# A nanobody against a helix-turn-helix regulator, mutation by mutation

Picture an arginine on the surface of a helix, long, positively charged, with a second arginine right beside it. Any binder that lands here has to decide what to do with that charge. The protein is a helix-turn-helix transcriptional regulator from Actinomycetes, a member of a large class of DNA-binding proteins, and the sequence we use may be just one domain of it.

Target sequence: MSKELPNGTTSEDRRVGATLRNFRQMRGFKPDQFASEIGISRPYLANIEAGRRPLSDVLLARAAEVLRVEQIAIMIPAALPSEVA

Our arginine is Arg15, next to Arg14. The same helix carries an acid, Glu12, and a second acid, Asp57, sits on another helix. Between and around these charges the surface turns greasy: Ile72 and Met75 on a helix, Ile76 and Pro77 in the loop that follows. The chain's first residues, Met1 to Lys3, form a loose loop at the edge. So the site mixes charge and grease, and a binder has to serve both.

The binder is a nanobody of 120 residues, which meets its target mainly through three loops, CDR1, CDR2 and CDR3. Residues are numbered sequentially along each chain as shown, not by an antibody scheme.

Starting nanobody: QVQLQESGGGLVQAGGSLRLSCAASGSTDNIEVMGWYRQAPGKQRELVAAINKQGRASYANSVKGRFTISRDNAANTVYLQMNSLKPEDTAVYYCNVITSLDPGSYVHYWGQGTQVTVSS

Folding the sequences together gives this model.
């Protein structure tokens, strides 16, 4: 299936959203709790985590603070063993 | 598939500046992220800075405000301007690109590294 110009969805948005969700879950935050902590609605958080909306710089900074991780850890995937020779 | 050519490392006094460059060639159409890692002796390789196709940059906390990453998409080249250098910045700096074939499938390519040495 070819990639179209969706409603703001890109490969990066999907990757970053998934990473954000994983950190949220590992830190034990429920979706409504985390959305409240970063100042957005739960539906908006769901859209970000699914990659339907981009994670803005402002929300990235808030999310990193709440999750106690560096912003770059959310934005950039770790190298996987199968991706490195 | 992707070949990386780094340049710009060297020896510099604390408080000085260096500019690293890395040109990507080969199968460059799917490059989503270009960036820099570094590895000091006896330490693990760490992500320093990265920049996406749209120019959105991300930095490790240890370099924010001192380092600036930029990219020239037409030349498939990434730059790291390193200002206010400290001895703690001494490391081998590696260019890194991330390509995406489809959602969730990312491949990292690495340069050979360039030495940056900051003397006190």
């Amino acid at each position: 299936m070819s990639k179209e110009l969706p409603n703001g969805t890109t490969s990066e948005d999907r990757r970053v959203g998934a990473t954000l969700r994983n950190f949220r879950q590992m830190r034990g935050f429920k979706p409504d709790q985390f959305a409240s902590e970063i100042g957005i609605s739960r539906p908006y958080l769901a859209n970000i985590e699914a990659g339907r909306r981009p994670l803005s710089d402002v929300l990235l900074a808030r999310a990193a603070e709440v999750l106690r991780v560096e912003q770059i850890a959310i934005m950039i995937p770790a190298a996987l063993p199968s991706e490195v020779a | 598939q992707v070949q990386l050519q780094e340049s710009g490392g060297g020896l510099v006094q604390a408080g000085g500046s260096l500019r690293l460059s890395c040109a990507a060639s080969g199968s460059t159409d799917n490059i989503e992220v270009m960036g820099w890692y570094r590895q000091a002796p006896g330490k693990q390789r760490e992500l320093v800075a990265a920049i996406n196709k749209q120019g959105r940059a991300s930095y490790a906390n240890s370099v924010k405000g001192r380092f600036t990453i930029s990219r020239d998409n037409a030349a498939n080249t990434v730059y790291l301007q390193m200002n206010s250098l400290k001895p703690e910045d001494t490391a081998v700096y590696y260019c890194n690109v991330i390509t995406s074939l489809d959602p969730g499938s990312y491949v990292h390519y690495w340069g050979q590294g360039t030495q940056v040495t900051v003397s006190s």

Everything here, structures and effects on binding alike, is computed from models, and no experiment has tested it. The models do not settle on one way for the starting nanobody to sit on the target, so at first we have no contacts to read. Each design is made from the best design so far and compared with it. At each heading, pause and guess.

## S100E

Serine 100, in the binder's CDR3, becomes glutamate, and the result is predicted to be neutral. The best design so far stays as it is. A small polar side chain gives way to a longer, negatively charged one, yet without a settled pose we cannot say what either one meets on the target.

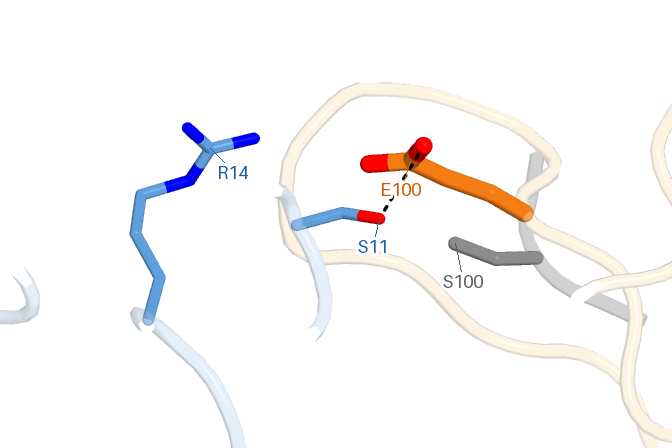
The S100E mutation, with the old side chain in gray, the new one in orange and the target's Ser11 and Arg14 in blue. Each close-up shows one of several predicted models, with close polar atoms joined by dashes; the discussion ignores those that don't recur across predictions.

## V33D/N52R

Two mutations come together, one in CDR1 and one in CDR2, and the pair is a predicted loss. It is not carried forward. Val33 trades a nonpolar side chain for a negative charge, while Asn52 becomes a long, positive arginine. With no reliable contacts and two changes at once, the blame cannot be divided.

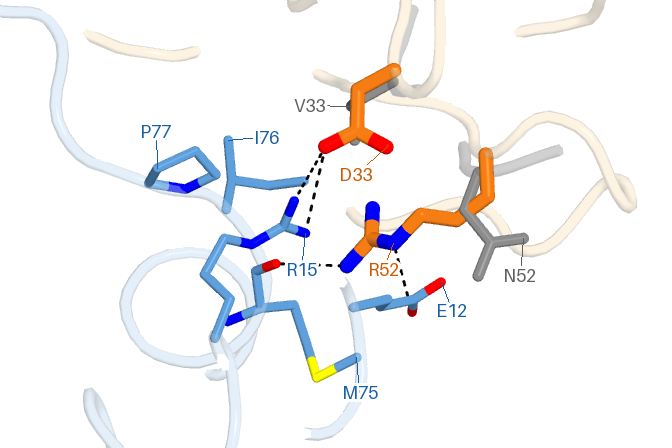
The V33D and N52R mutations, with the target's Glu12, Arg15, Met75, Ile76 and Pro77.

## P103I

This CDR3 mutation is computed to be unfavorable, and proline stays. Both residues are nonpolar, so polarity is not the issue. Proline is the more rigid of the two, and the loop may depend on that, though no modeled contact is available to test the idea.

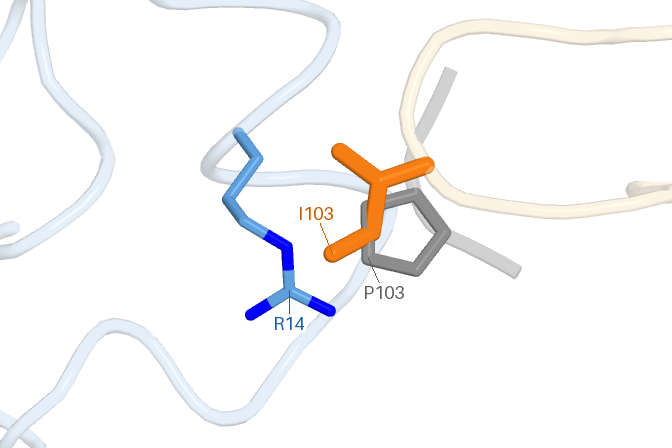
The P103I mutation, with the target's Arg14.

## V33N

Back to CDR1, with one mutation on its own: a predicted loss, so Val33 remains. Asparagine is close to valine in size but polar. Since aspartate also came with a loss here, though in company, a fair inference is that this position prefers a nonpolar side chain. The pose is still too uncertain to show which target residue would be its partner.

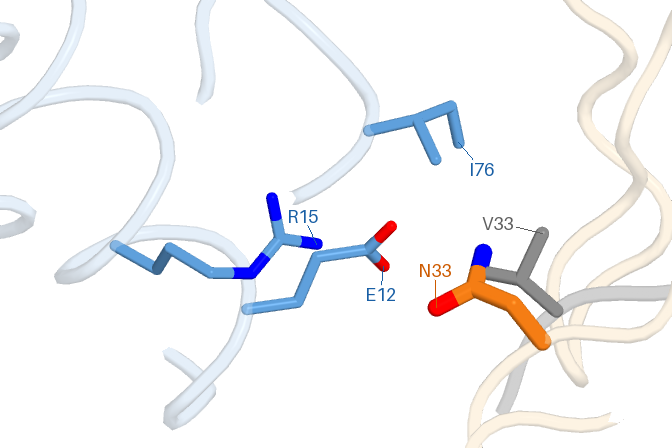
The V33N mutation, with the target's Glu12, Arg15 and Ile76.

## I98V

Even a gentle trim in CDR3 is computed to be unfavorable. The best design so far keeps Ile98. Valine is just as nonpolar but slightly smaller, so the lost bulk may matter, although again we have no dependable contacts to confirm it.

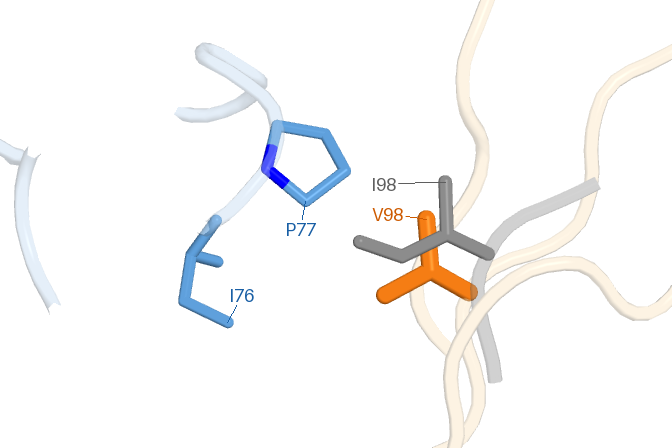
The I98V mutation, with the target's Ile76 and Pro77.

## Q54S/I98H

Here a CDR2 glutamine becomes serine and the CDR3 isoleucine becomes histidine, and together they are predicted neutral. Neither is kept. One mutation could be offsetting the other, or both could be doing little; the pair cannot tell us, and there is no settled pose to consult.

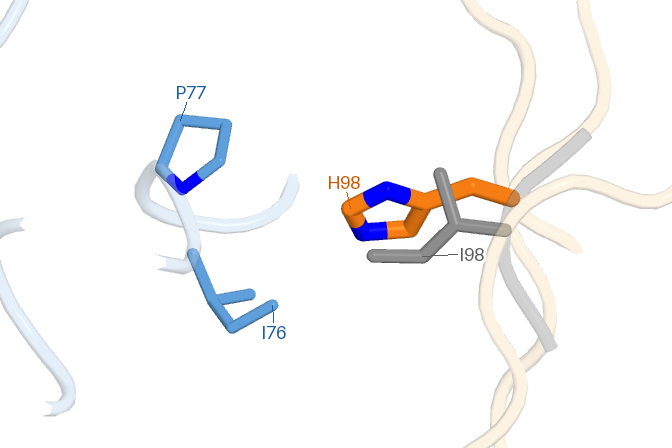
The I98H mutation, with the target's Ile76 and Pro77.

## S100L

We return to Ser100, this time with a nonpolar replacement, and see a predicted loss. Serine stays. Glutamate was tolerated here and leucine is not, which suggests that this part of CDR3 is better off polar. That is an inference from chemistry alone, as the contacts remain unknown.

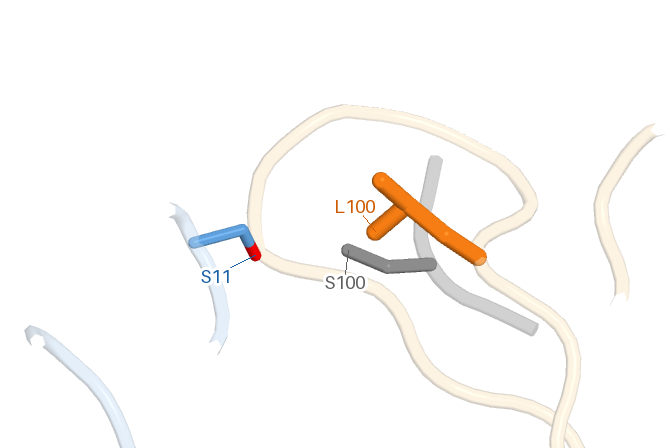
The S100L mutation, with the target's Ser11.

## Y59F

Removing one hydroxyl from this CDR2 tyrosine is predicted to be neutral, and the best design so far is unchanged. The aromatic ring is kept, so the hydroxyl is probably not essential, at least in this unsettled starting context.

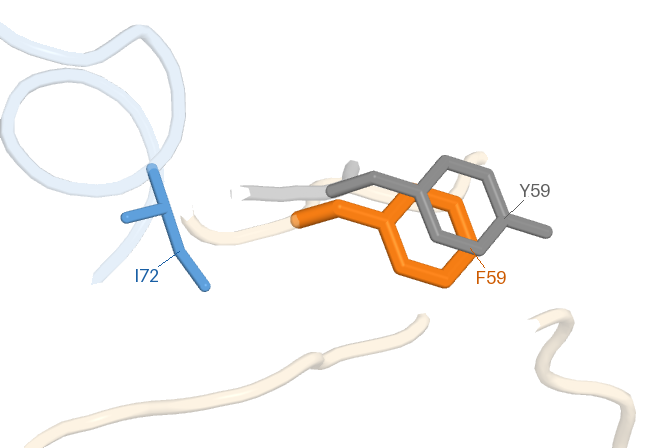
The Y59F mutation, with the target's Ile72.

## K53D/G104L

A CDR2 lysine turns into aspartate, reversing its charge, and a CDR3 glycine gains a leucine side chain. Together they bring a predicted gain, and both are carried forward. Curiously, neither new residue holds a steady contact with the target, so the contacts do not explain the improvement, and we cannot say which mutation earns it. What does change is that the nanobody now has a modeled pose we can read.

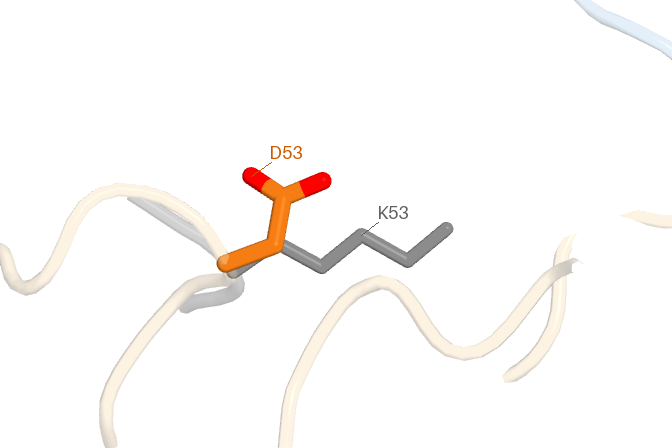
The K53D mutation, with no target residue close enough to be drawn.

## R56A/S58N

Both mutations sit in CDR2, and the pair is a large predicted loss, so neither is kept. In the best design so far, Arg56 does a great deal: its side chain hydrogen-bonds to the backbone of the target's Leu55, forms a salt bridge with Asp57 and lies against Met75. Ser58 rests on Ile72. The variant has no reliable pose of its own. Alanine cannot form that salt bridge, which likely hurts, but the share owed to S58N is unknown.

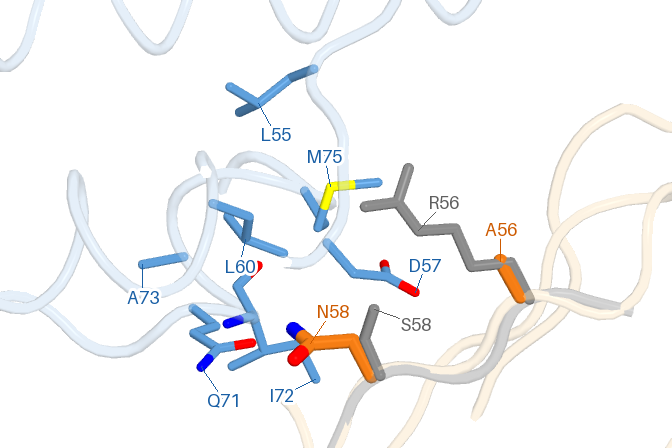
The R56A and S58N mutations laid onto the earlier design's pose, with the target's Leu55, Asp57, Leu60, Gln71, Ile72, Ala73 and Met75.

## N52G

A CDR2 asparagine loses its whole side chain, and the result is a large predicted gain. N52G becomes part of the best design so far. This looks odd, because Asn52 was hydrogen-bonded to the target's Glu12, while Gly52 only grazes Glu12 and Arg15. But the whole pose shifts. Val33 moves from Ile76 to Arg15, and Ala50 from Ile76 to Ile72. One cost appears: the binder's Asp53 now sits near Glu12, negative beside negative. The likeliest reading is that the smaller residue lets the nanobody settle differently.

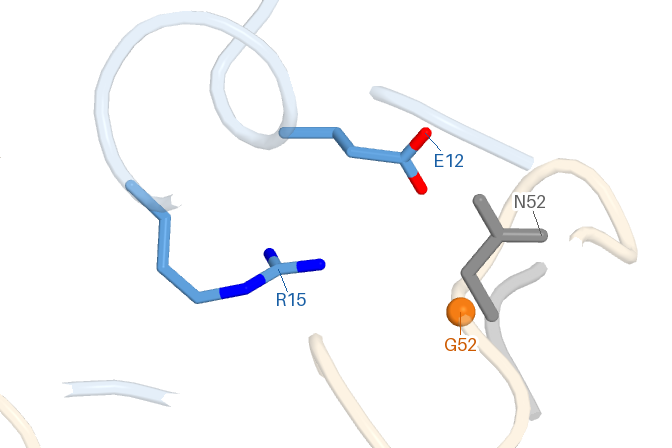
The N52G mutation, with the target's Glu12 and Arg15.

## Q54L

Swapping this CDR2 glutamine for leucine is computed to be unfavorable, and Gln54 stays. Glutamine lay against the target's Met1 and Ser2; leucine keeps only Ser2. Val33 and Ala50 slide back to Ile76, and His108 picks up Ala79. A nonpolar side chain probably suits this polar corner, with Glu12 close by, less well.

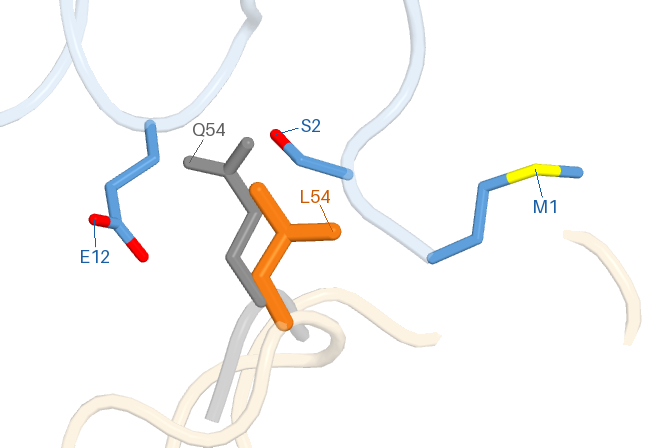
The Q54L mutation, with the target's Met1, Ser2 and Glu12.

## R56Y/Y59W

Two CDR2 positions gain new aromatic side chains, and the predicted loss is large. Both are dropped. Arg56 still holds Leu55, Asp57 and Met75 in the best design so far, whereas Tyr59 makes only slight contact with Ile72. No dependable pose survives in the variant. Tyrosine lacks the positive charge that pairs with Asp57, a plausible cause, but tryptophan's part cannot be separated out.

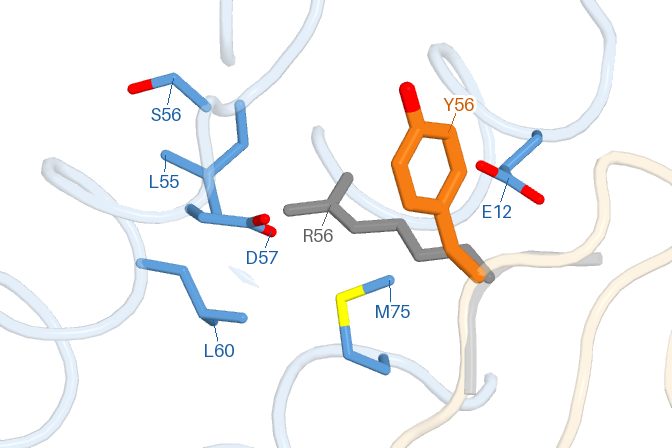
The R56Y mutation laid onto the earlier design's pose, with the target's Glu12, Leu55, Ser56, Asp57, Leu60 and Met75.

## I98H

Now the CDR3 histidine comes alone, and it is a large predicted loss. Ile98 is retained. Isoleucine sits against the target's Pro77, while histidine makes only glancing contact with Arg15 and Ile76. Elsewhere, Glu32 loses a hydrogen bond to Ser11, and Ala50 trades Ile72 for Ile76. Arg56 does gain a salt bridge with Glu12, but that does not rescue the design. Histidine is more polar than isoleucine, and so probably a poorer neighbor for a proline.

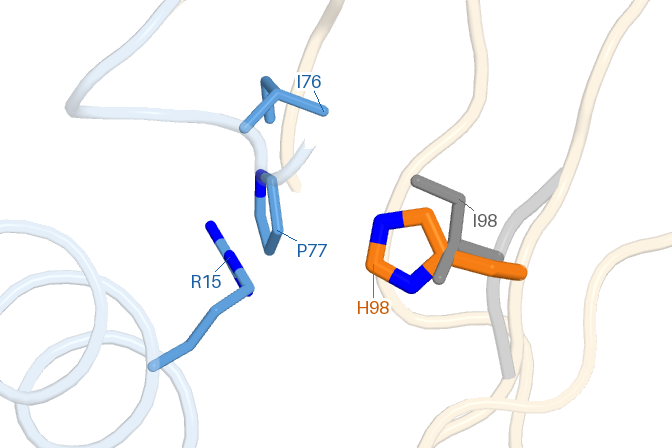
The I98H mutation, with the target's Arg15, Ile76 and Pro77.

## Y106F

One hydroxyl leaves CDR3, and the predicted loss is again large. Tyr106 stays. Yet phenylalanine covers the same two target residues, Arg15 and Pro77. The differences lie elsewhere: Val33 lets go of Arg15, Ala50 moves from Ile72 to Ile76, and His108 reaches Ala79. The hydroxyl seems to matter, but these contacts do not show why.

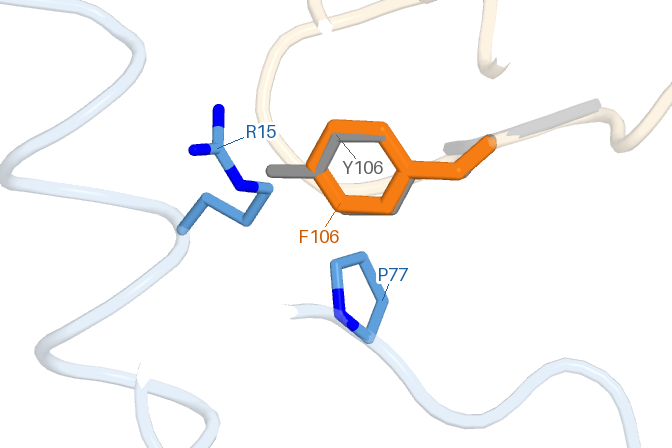
The Y106F mutation, with the target's Arg15 and Pro77.

## Q54S

Serine returns to position 54, on its own this time, and gives a predicted gain. It is carried forward. The glutamine's contacts with Met1 and Ser2 disappear, and Ser54 hydrogen-bonds to Glu12 instead. Nearby, Glu32 exchanges its hydrogen bond with Ser11 for closer packing against Ser11 and Arg15. A short polar side chain seems to suit this acid, something leucine could not offer.

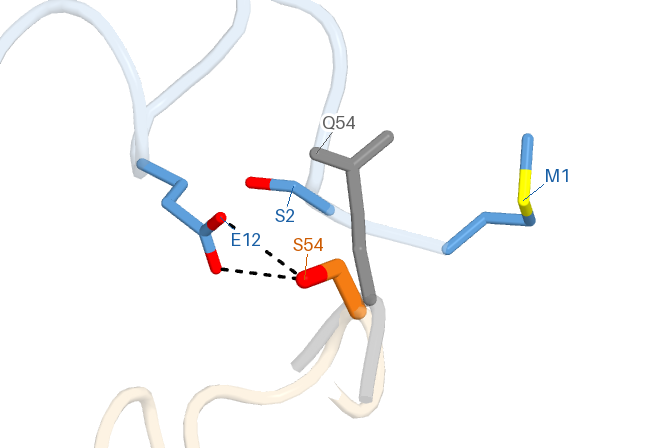
The Q54S mutation, with the target's Met1, Ser2 and Glu12.

## The final design

That last design is the overall best, carrying N52G/K53D/Q54S/G104L, and it is a large predicted gain over the starting nanobody.

Final nanobody: QVQLQESGGGLVQAGGSLRLSCAASGSTDNIEVMGWYRQAPGKQRELVAAIGDSGRASYANSVKGRFTISRDNAANTVYLQMNSLKPEDTAVYYCNVITSLDPLSYVHYWGQGTQVTVSS

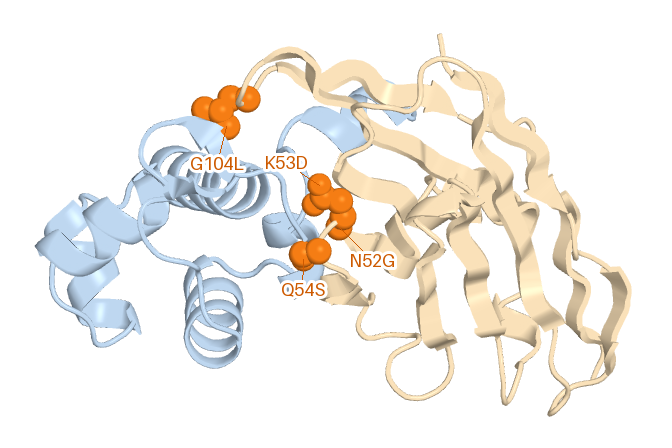
The whole final complex, target in pale blue and binder in pale orange, with the side chains that differ from the start as orange spheres.

## What this target wants from a binder

Start with the charges. The predictions favor an acid facing Arg15, where the binder's Glu32 forms a salt bridge, and an arginine at position 56 for Asp57 and the Leu55 backbone. Both replacements of Arg56 go with large predicted losses, though each had a companion mutation.

Next, the grease. Leu47, Ala50 and Ser58 cover Ile72, with Leu47 also reaching Ile76 and Ser58 reaching Met75. Position 98 should stay isoleucine, against Pro77: valine and histidine each lose when tried alone. Position 33 favors nonpolar valine. Tyr106 covers Arg15 and Pro77, and should keep its hydroxyl. In CDR3, Pro103 meets Leu5 and Leu104 meets Arg14 and Ala18, but the gain from G104L came jointly with K53D.

Around Glu12, small and polar is favored: glycine at 52, serine at 54. Avoid leucine at 54, and at 100 as well. Asp53 remains a compromise, bonding to Ser2 while sitting uncomfortably near Glu12, so it is a natural place to look next.